# Mutating a minibinder against a VRR-NUC domain-containing protein

The target was a VRR-NUC domain-containing protein, represented by this sequence: MSQPEARLARAIRLELTQRGVFVFKVHGSSMMMAGLPDLIGCHEGRFIAIECKMPGNTTSRIQDLIHSKIEAAGGRVIVAYSVTDALKALRR

The starting design was a helical minibinder of 88 residues: SEEERKRAAVAGMLVFATLLERQAAEGNFEGAQEVLDKFGEFLKRIASIPKEEMIKKIEERIARYQEEKYKNVRKALRKMKEIVKEAQ

Computed backbone of the complex, before any changes:
Amino acid sequence: MSQPEARLARAIRLELTQRGVFVFKVHGSSMMMAGLPDLIGCHEGRFIAIECKMPGNTTSRIQDLIHSKIEAAGGRVIVAYSVTDALKALRR
Amino acid sequence: SEEERKRAAVAGMLVFATLLERQAAEGNFEGAQEVLDKFGEFLKRIASIPKEEMIKKIEERIARYQEEKYKNVRKALRKMKEIVKEAQ
């Protein structure tokens, strides 16, 4: 994850935490965690996963596969380019 | 709907299981314990816990890891199963 994306993930985590959303950063060896979301948590009783991206960057093939598996199982995946993106996505 | 929330809860559990399996397989037992603790917190936040389906899915995961080299992965997944069993 790039340094700007890491800063975005931190900003989203802090804002959602301030709003009472259970969310935490996925930690571990980066090579062993390929494709996992940057943040996971629970919002209004529903599992959520958030992938943080800078404008112009796209999700990788491995990320797309993992996102599809989460959604097929009934989880919610959000790809956020800003804190505002994340907040709007959670309201929908 | 309640069914969507139950499916999402199972999806979340499966993500936690994947994280747990990776930590245990790498020998990172402190990281594995952190995943278990966060999973317990997750269960407290979901609207209802589909315990029977979660237990079934965890047992299916354990069955994949029958070789001796995976004994610590199985042990970690059994701890996850106990967390589901004890959840309110």

The site on the target combined hydrophobic strand residues (F22, F24, I40, C42 and F47) with a helix bearing I70 and A73. Target R46 lay at one end, and target H27, M32 and M33 at the other. The binder met this surface mainly through its first two helices.

All structures and outcomes here came from computation, so they are plausible predictions that no experiment has checked. Each round mutated the current lead, the best design up to that point.

## Round 1: A11Y and G12Y

The helix 1 mutations A11Y and G12Y together scored below the starting design. Binder A11 had rested against target A73, while G12 had grazed target F47. The variant could not be placed reliably on the target. Aromatic rings may have crowded this closely fitting face, though neither was tested alone.

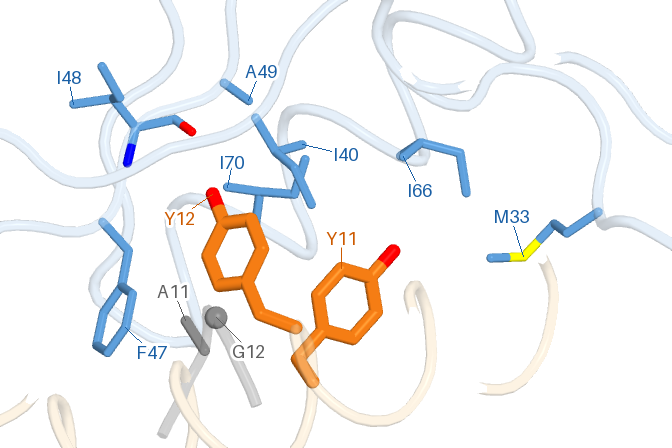
G12Y and A11Y near target I40, F47 and I70, with old side chains in gray, new ones in orange and target residues in blue. The close-ups each come from a single predicted structure, whose polar contacts are dashed; the text goes by what most predictions agree on, which may be fewer bonds.

## Round 2: A8Y and R22Y

With A8Y and R22Y in helix 1, the design scored below the current lead. Binder A8 had sat lightly against target R46, F47 and A73 through G75, and R22 had hydrogen-bonded to the backbone of target M32. No dependable binding arrangement emerged. Crowding at position 8 was one plausible cause.

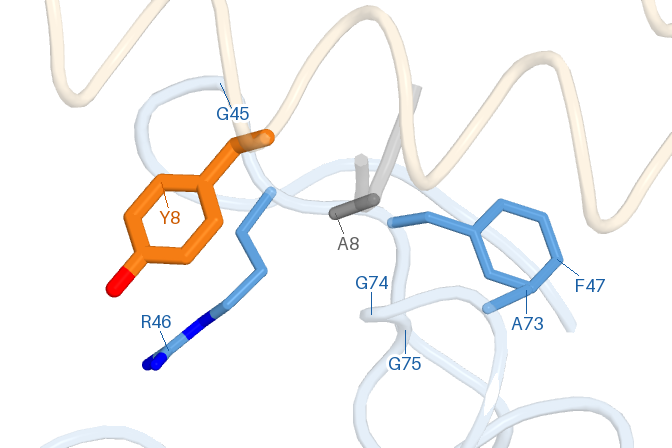
A8Y beside target R46, F47 and A73 through G75.

## Round 3: G12A and R22L

Pairing G12A with R22L gave a variant that scored below the lead. Alanine added a methyl group where the binder had approached target F47, and a leucine side chain could not reproduce arginine's hydrogen bond to target M32. The modelled complex was too uncertain to show which mattered.

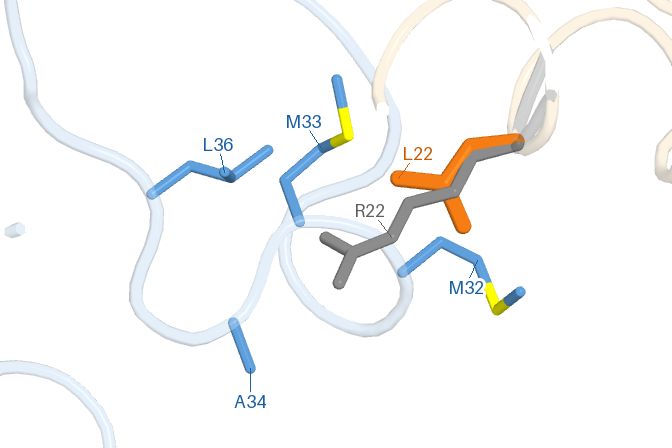
R22L near target M32, M33 and L36, with the variant laid onto the earlier design's pose.

## Round 4: Q23N and F42V

Q23N in helix 1 and F42V in helix 2 scored below the lead. Binder Q23 had only brushed target M33, whereas F42 had packed against target C42 and F47. Valine may have left that hydrophobic patch poorly covered, but the new contacts could not be established.

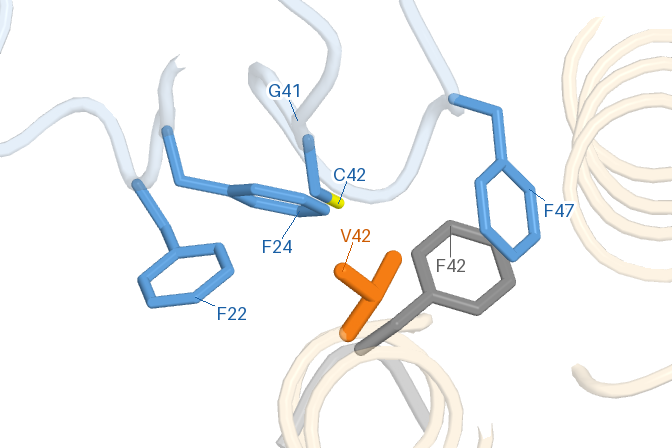
F42V with target F22, C42 and F47.

## Round 5: L14I, K38D, R45K and R74K

The combination of L14I, K38D, R45K and R74K scored below the lead. Binder L14 and R74 had made no consistent target contact. In helix 2, K38 had lain against target F24, and R45 against target F22 and C42. Long charged side chains can cover aromatic rings with their hydrocarbon stems, which aspartate does poorly. Without a trustworthy pose, that explanation remained tentative.

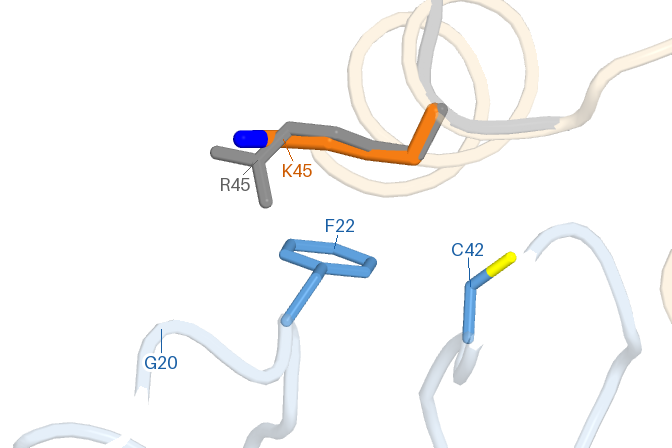
R45K near target G20, F22 and C42, superimposed on the earlier design's pose.

## Round 6: A8M, E26I, R45I and I46K

A variant carrying A8M, E26I, R45I and I46K scored below the lead. Binder E26 had contacted target M32, R45 had covered target F22 and C42, and loop residue I46 had skimmed target C42 and G45. Methionine may have been too bulky at position 8, but the variant's placement was unresolved and no mutation could be singled out.

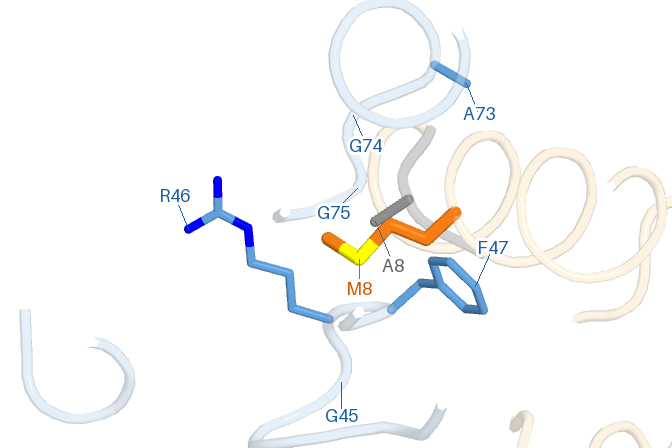
A8M alongside target R46, F47 and G74.

## Round 7: R5A, F16M, R22K and F42M

R5A, F16M, R22K and F42M together scored about level with the lead. Alanine at position 5 removed a positive charge near target R46. Binder K22 kept the hydrogen bond to the target M32 backbone and packed against target M32 and M33.

Binder M16 retained target F24 but lost I40, while M42 retained target F47 and exchanged C42 for F22. Binder L19 also reached target V26. Gains and losses may have cancelled, and the starting design remained the lead.

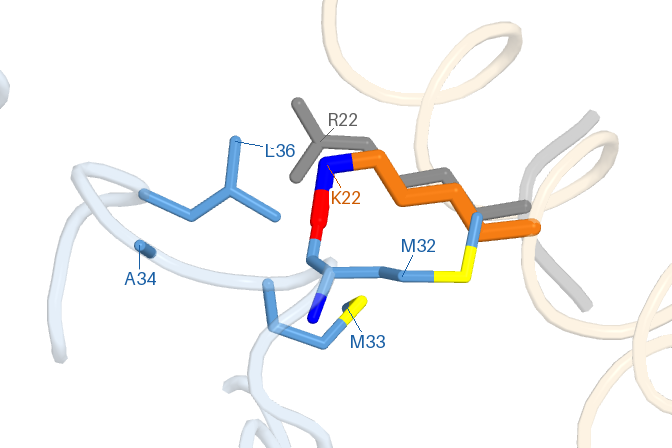
R22K next to target M32, M33 and L36.

## Round 8: G12I, L19M, Q23N and R45L

Introducing G12I, L19M, Q23N and R45L produced a design that scored below the lead. Binder L19 had nestled against target M33 and L36, but the variant had no convincing docked position. Every replacement of binder G12 so far had accompanied a decline, suggesting little room beside target F47, although other mutations were always present.

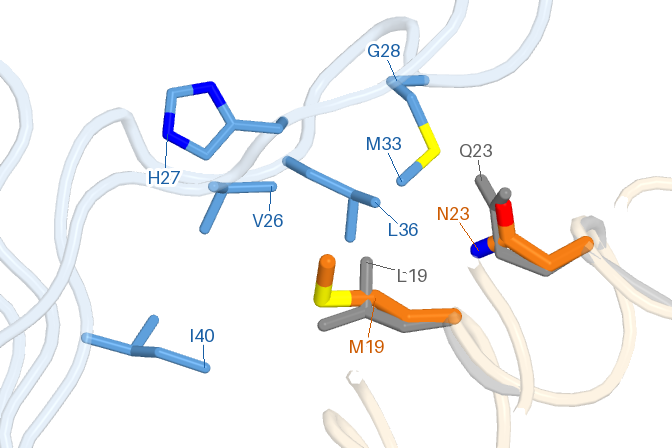
L19M and Q23N near target V26, H27, M33 and L36, overlaid on the earlier design's pose.

## Round 9: A8S

The single mutation A8S scored far above the lead. Where alanine had made only glancing contacts, serine packed against target R46 and hydrogen-bonded to the backbone of target F47. Elsewhere, binder E4 gained a salt bridge with target R46, A11 reached target G74, and L19 met target V26.

Serine adds a hydroxyl with very little bulk, so it can satisfy a backbone polar group in a tight space. That bond probably seated helix 1 more favorably. The A8S variant became the current lead.

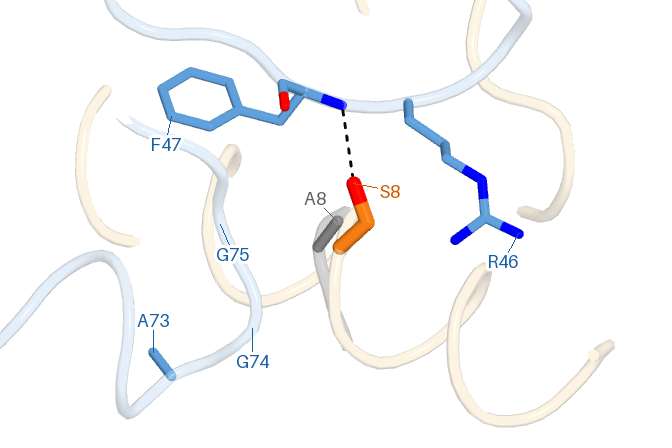
A8S with target R46, F47 and A73 through G75.

## Round 10: S1M and Q23W

Adding S1M and Q23W left the design roughly even with the lead. Binder position 1 stayed at the fringe of target R46. Tryptophan spread across target H27, G28 and M32, but binder R22 lost its packing against target M33, perhaps offsetting the gain. Neither mutation was kept.

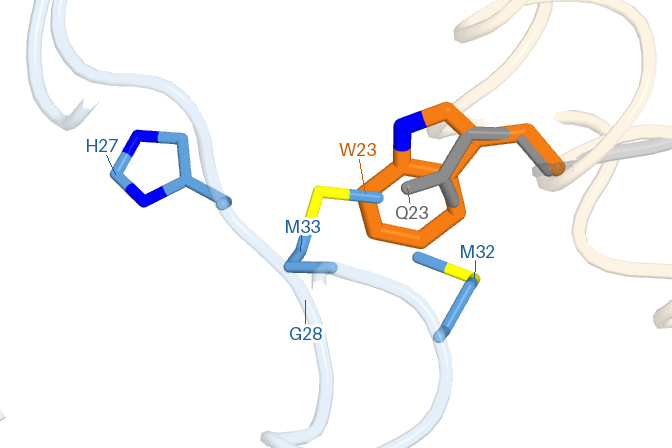
Q23W beside target H27, G28, M32 and M33.

## Round 11: R7I and A25H

The helix 1 pair R7I and A25H scored about the same as the lead and was set aside. Binder R7 had bonded to the backbone of target A72 and leaned on target G74, whereas isoleucine only grazed target A73 and G74. Binder H25 found no steady partner, and R22 lost its packing with target M33. The contacts did not explain why these losses were tolerated.

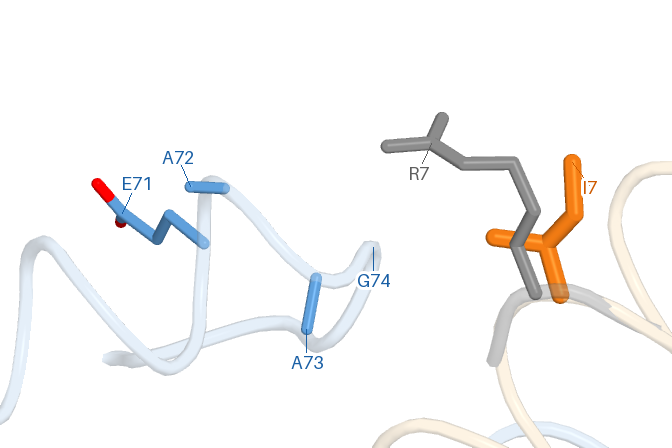
R7I near target A72, A73 and G74.

## Round 12: L19I, Q23K, K38A and I46S

Together, L19I, Q23K, K38A and I46S scored above the lead. Binder I19 kept target V26 and L36 but released M33. Binder K23, replacing a loosely engaged glutamine, packed against that methionine and hydrogen-bonded to the backbone of target H27, a role suited to lysine's long stem and terminal amine.

Binder A38 held target F24 while giving up F22, and binder V35 gained contact with target F24 as binder F16 lost it. Binder S46 remained peripheral. The new hydrogen bond may have helped, but this round isolated no contribution. All four mutations joined A8S in the current lead.

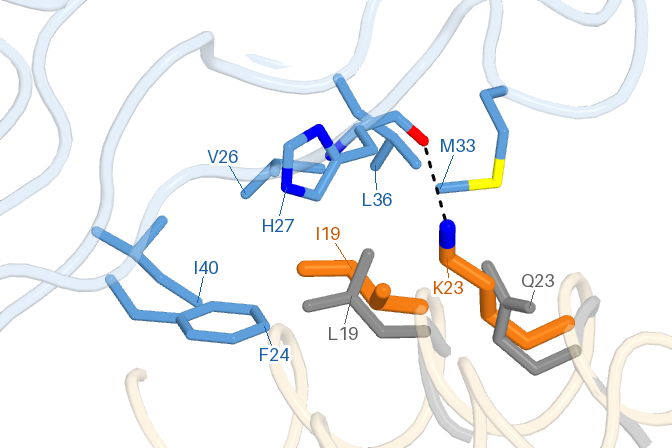
L19I and Q23K among target V26, H27, M33 and L36.

## Round 13: R22Y

On its own, R22Y scored on a par with the lead and was not retained. Arginine had hydrogen-bonded to the backbones of target M32 and A34, while tyrosine simply lay against target M32 and M33. Binder E26 switched its hydrogen bond from target S30 to S29, and I19 lost target L36. This tolerance pointed toward A8Y as the problem in round 2, although the backgrounds differed.

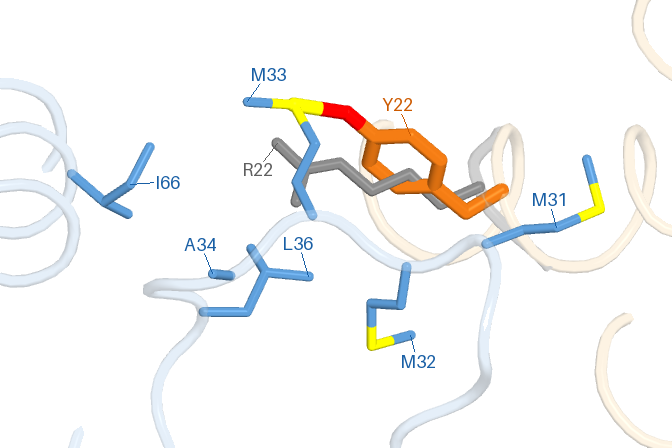
R22Y with target M32, M33, A34 and L36.

## Round 14: K23S

The K23S variant scored much like the lead, which stayed unchanged. Serine gave up lysine's bond to target H27 and its packing against target M33. Binder I19 lost target L36, while R7 gained a bond to the target A72 backbone. Lysine's contacts therefore seemed insufficient to explain round 12 by themselves.

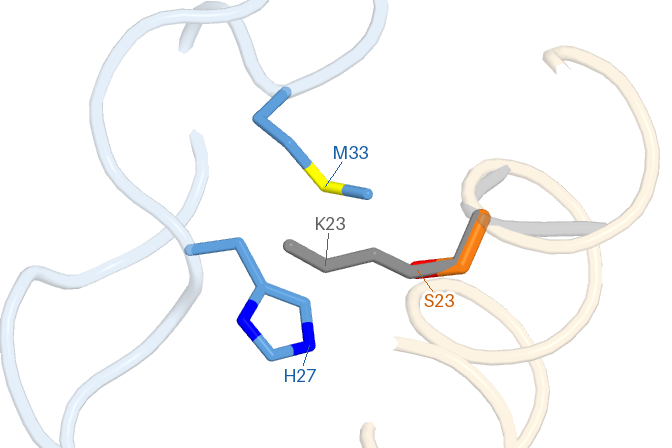
K23S near target H27 and M33.

## Round 15: R22N, E26L, F42I and R45S

With R22N, E26L, F42I and R45S, the design scored far below the lead. Binder N22 exchanged arginine's backbone bonds for a hydrogen bond to target S30, while L26 lost glutamate's bond to that serine. Binder K23 slipped off target M33.

In helix 2, I42 touched target F22, G41 and C42 but no longer F47. Binder S45 kept target C42 while losing target F22 and a bond to the target G20 backbone. Although binder A38 picked up target F22, the smaller residues at 42 and 45 probably covered the strands less well. Neither was tested alone.

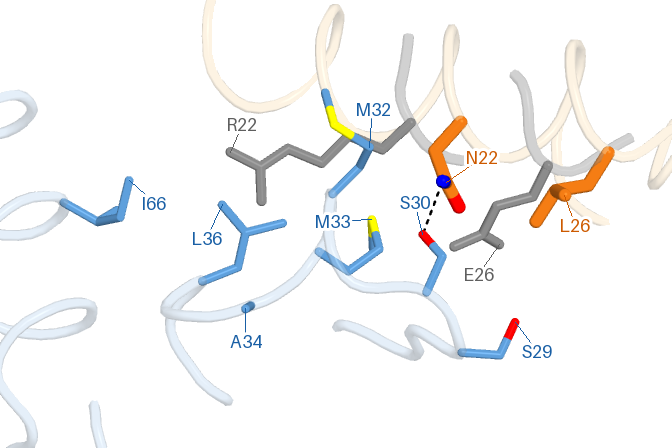
R22N and E26L beside target S29, S30, M32 and M33.

## Round 16: S1Y, R7N, A11M and S46Q

The set S1Y, R7N, A11M and S46Q scored below the lead. Binder Y1 and Q46 engaged the target little or not at all, and N7 met target A73. Binder A11 had fitted against target A73 and G74, whereas methionine stretched across target K69, I70 and A73.

Binder R5 gained contacts with target E44 and G45, and S8 formed a backbone bond with target A73. However, S8 lost its packing with target R46, V15 with target I70, and I19 with target L36. These scattered changes suggested that the larger residue at 11 had shifted helix 1.

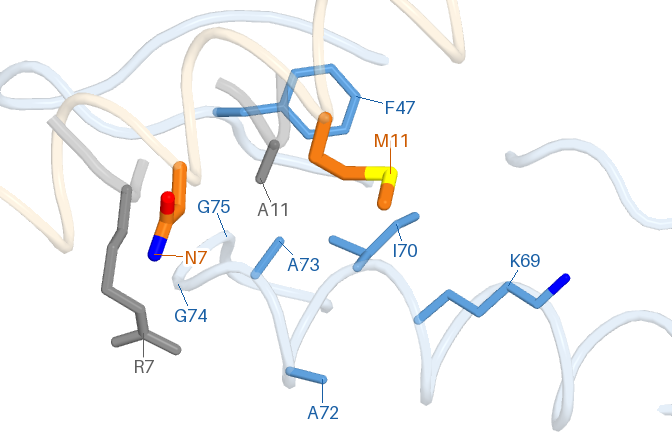
A11M and R7N near target K69, I70, A73 and G74.

## Round 17: R5D and R22G

R5D combined with R22G scored above the lead, and both were carried forward. Binder R5 had placed a positive charge near target R46, and aspartate turned that repulsion into a salt bridge. Glycine at 22 surrendered the bonds to target M32 and A34. Binder K23 also lost its packing with target M33, and E26 its bond to target S30. Meanwhile, binder Y65 met target M32 and R7 bonded to the target A72 backbone.

The charge reversal was the likelier source of the gain, though the mutations were not separated.

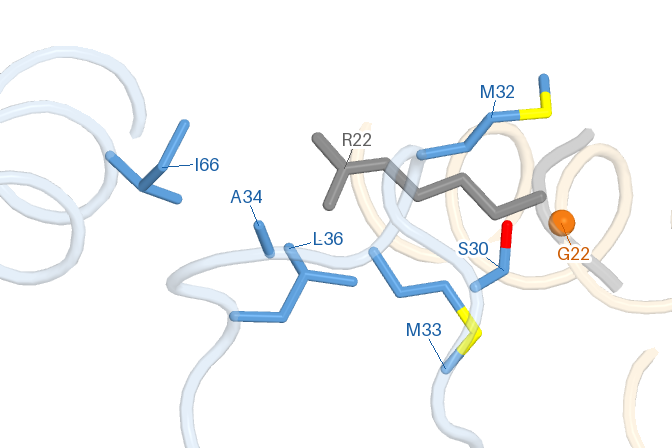
R22G with target S30, M32, M33 and A34.

## The resulting design

The round 17 variant was the best overall and scored far above the start, with a confidently predicted interface. It carried R5D, A8S, L19I, R22G, Q23K, K38A and I46S.

Its sequence was: SEEEDKRSAVAGMLVFATILEGKAAEGNFEGAQEVLDAFGEFLKRSASIPKEEMIKKIEERIARYQEEKYKNVRKALRKMKEIVKEAQ

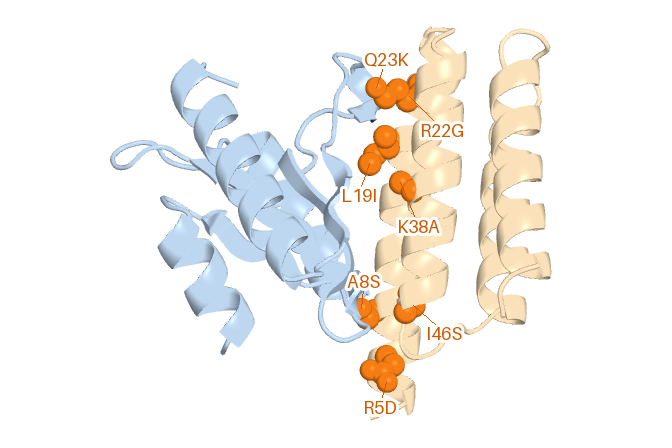
The whole final complex, with the target in pale blue, the binder in pale orange and side chains that differ from the start as orange spheres.

## What this target wants from a binder

The predictions most clearly favored serine at binder position 8, small and able to bond to the target F47 backbone. They also favored acidic residues at 4 and 5, facing target R46.

Hydrophobic contacts carried the middle of the modelled interface: binder V15 against target I40, F47 and I70, F16 against target I40, and I19 against target V26 and L36. On helix 2, the favored design placed compact V35 and A38 over target F24, a large hydrophobic residue at 42 over target F47, and a long arginine at 45 across target F22 and C42. Binder positions 22 and 23 accepted varied side chains, and their hydrogen bonds appeared dispensable.

The predictions disfavored bulk at binder positions 8 and 11, replacing glycine at 12, and shortening 42 and 45 to residues such as valine or serine. These cautions all came from combined mutations, so each was less certain than the predicted benefit of serine at 8.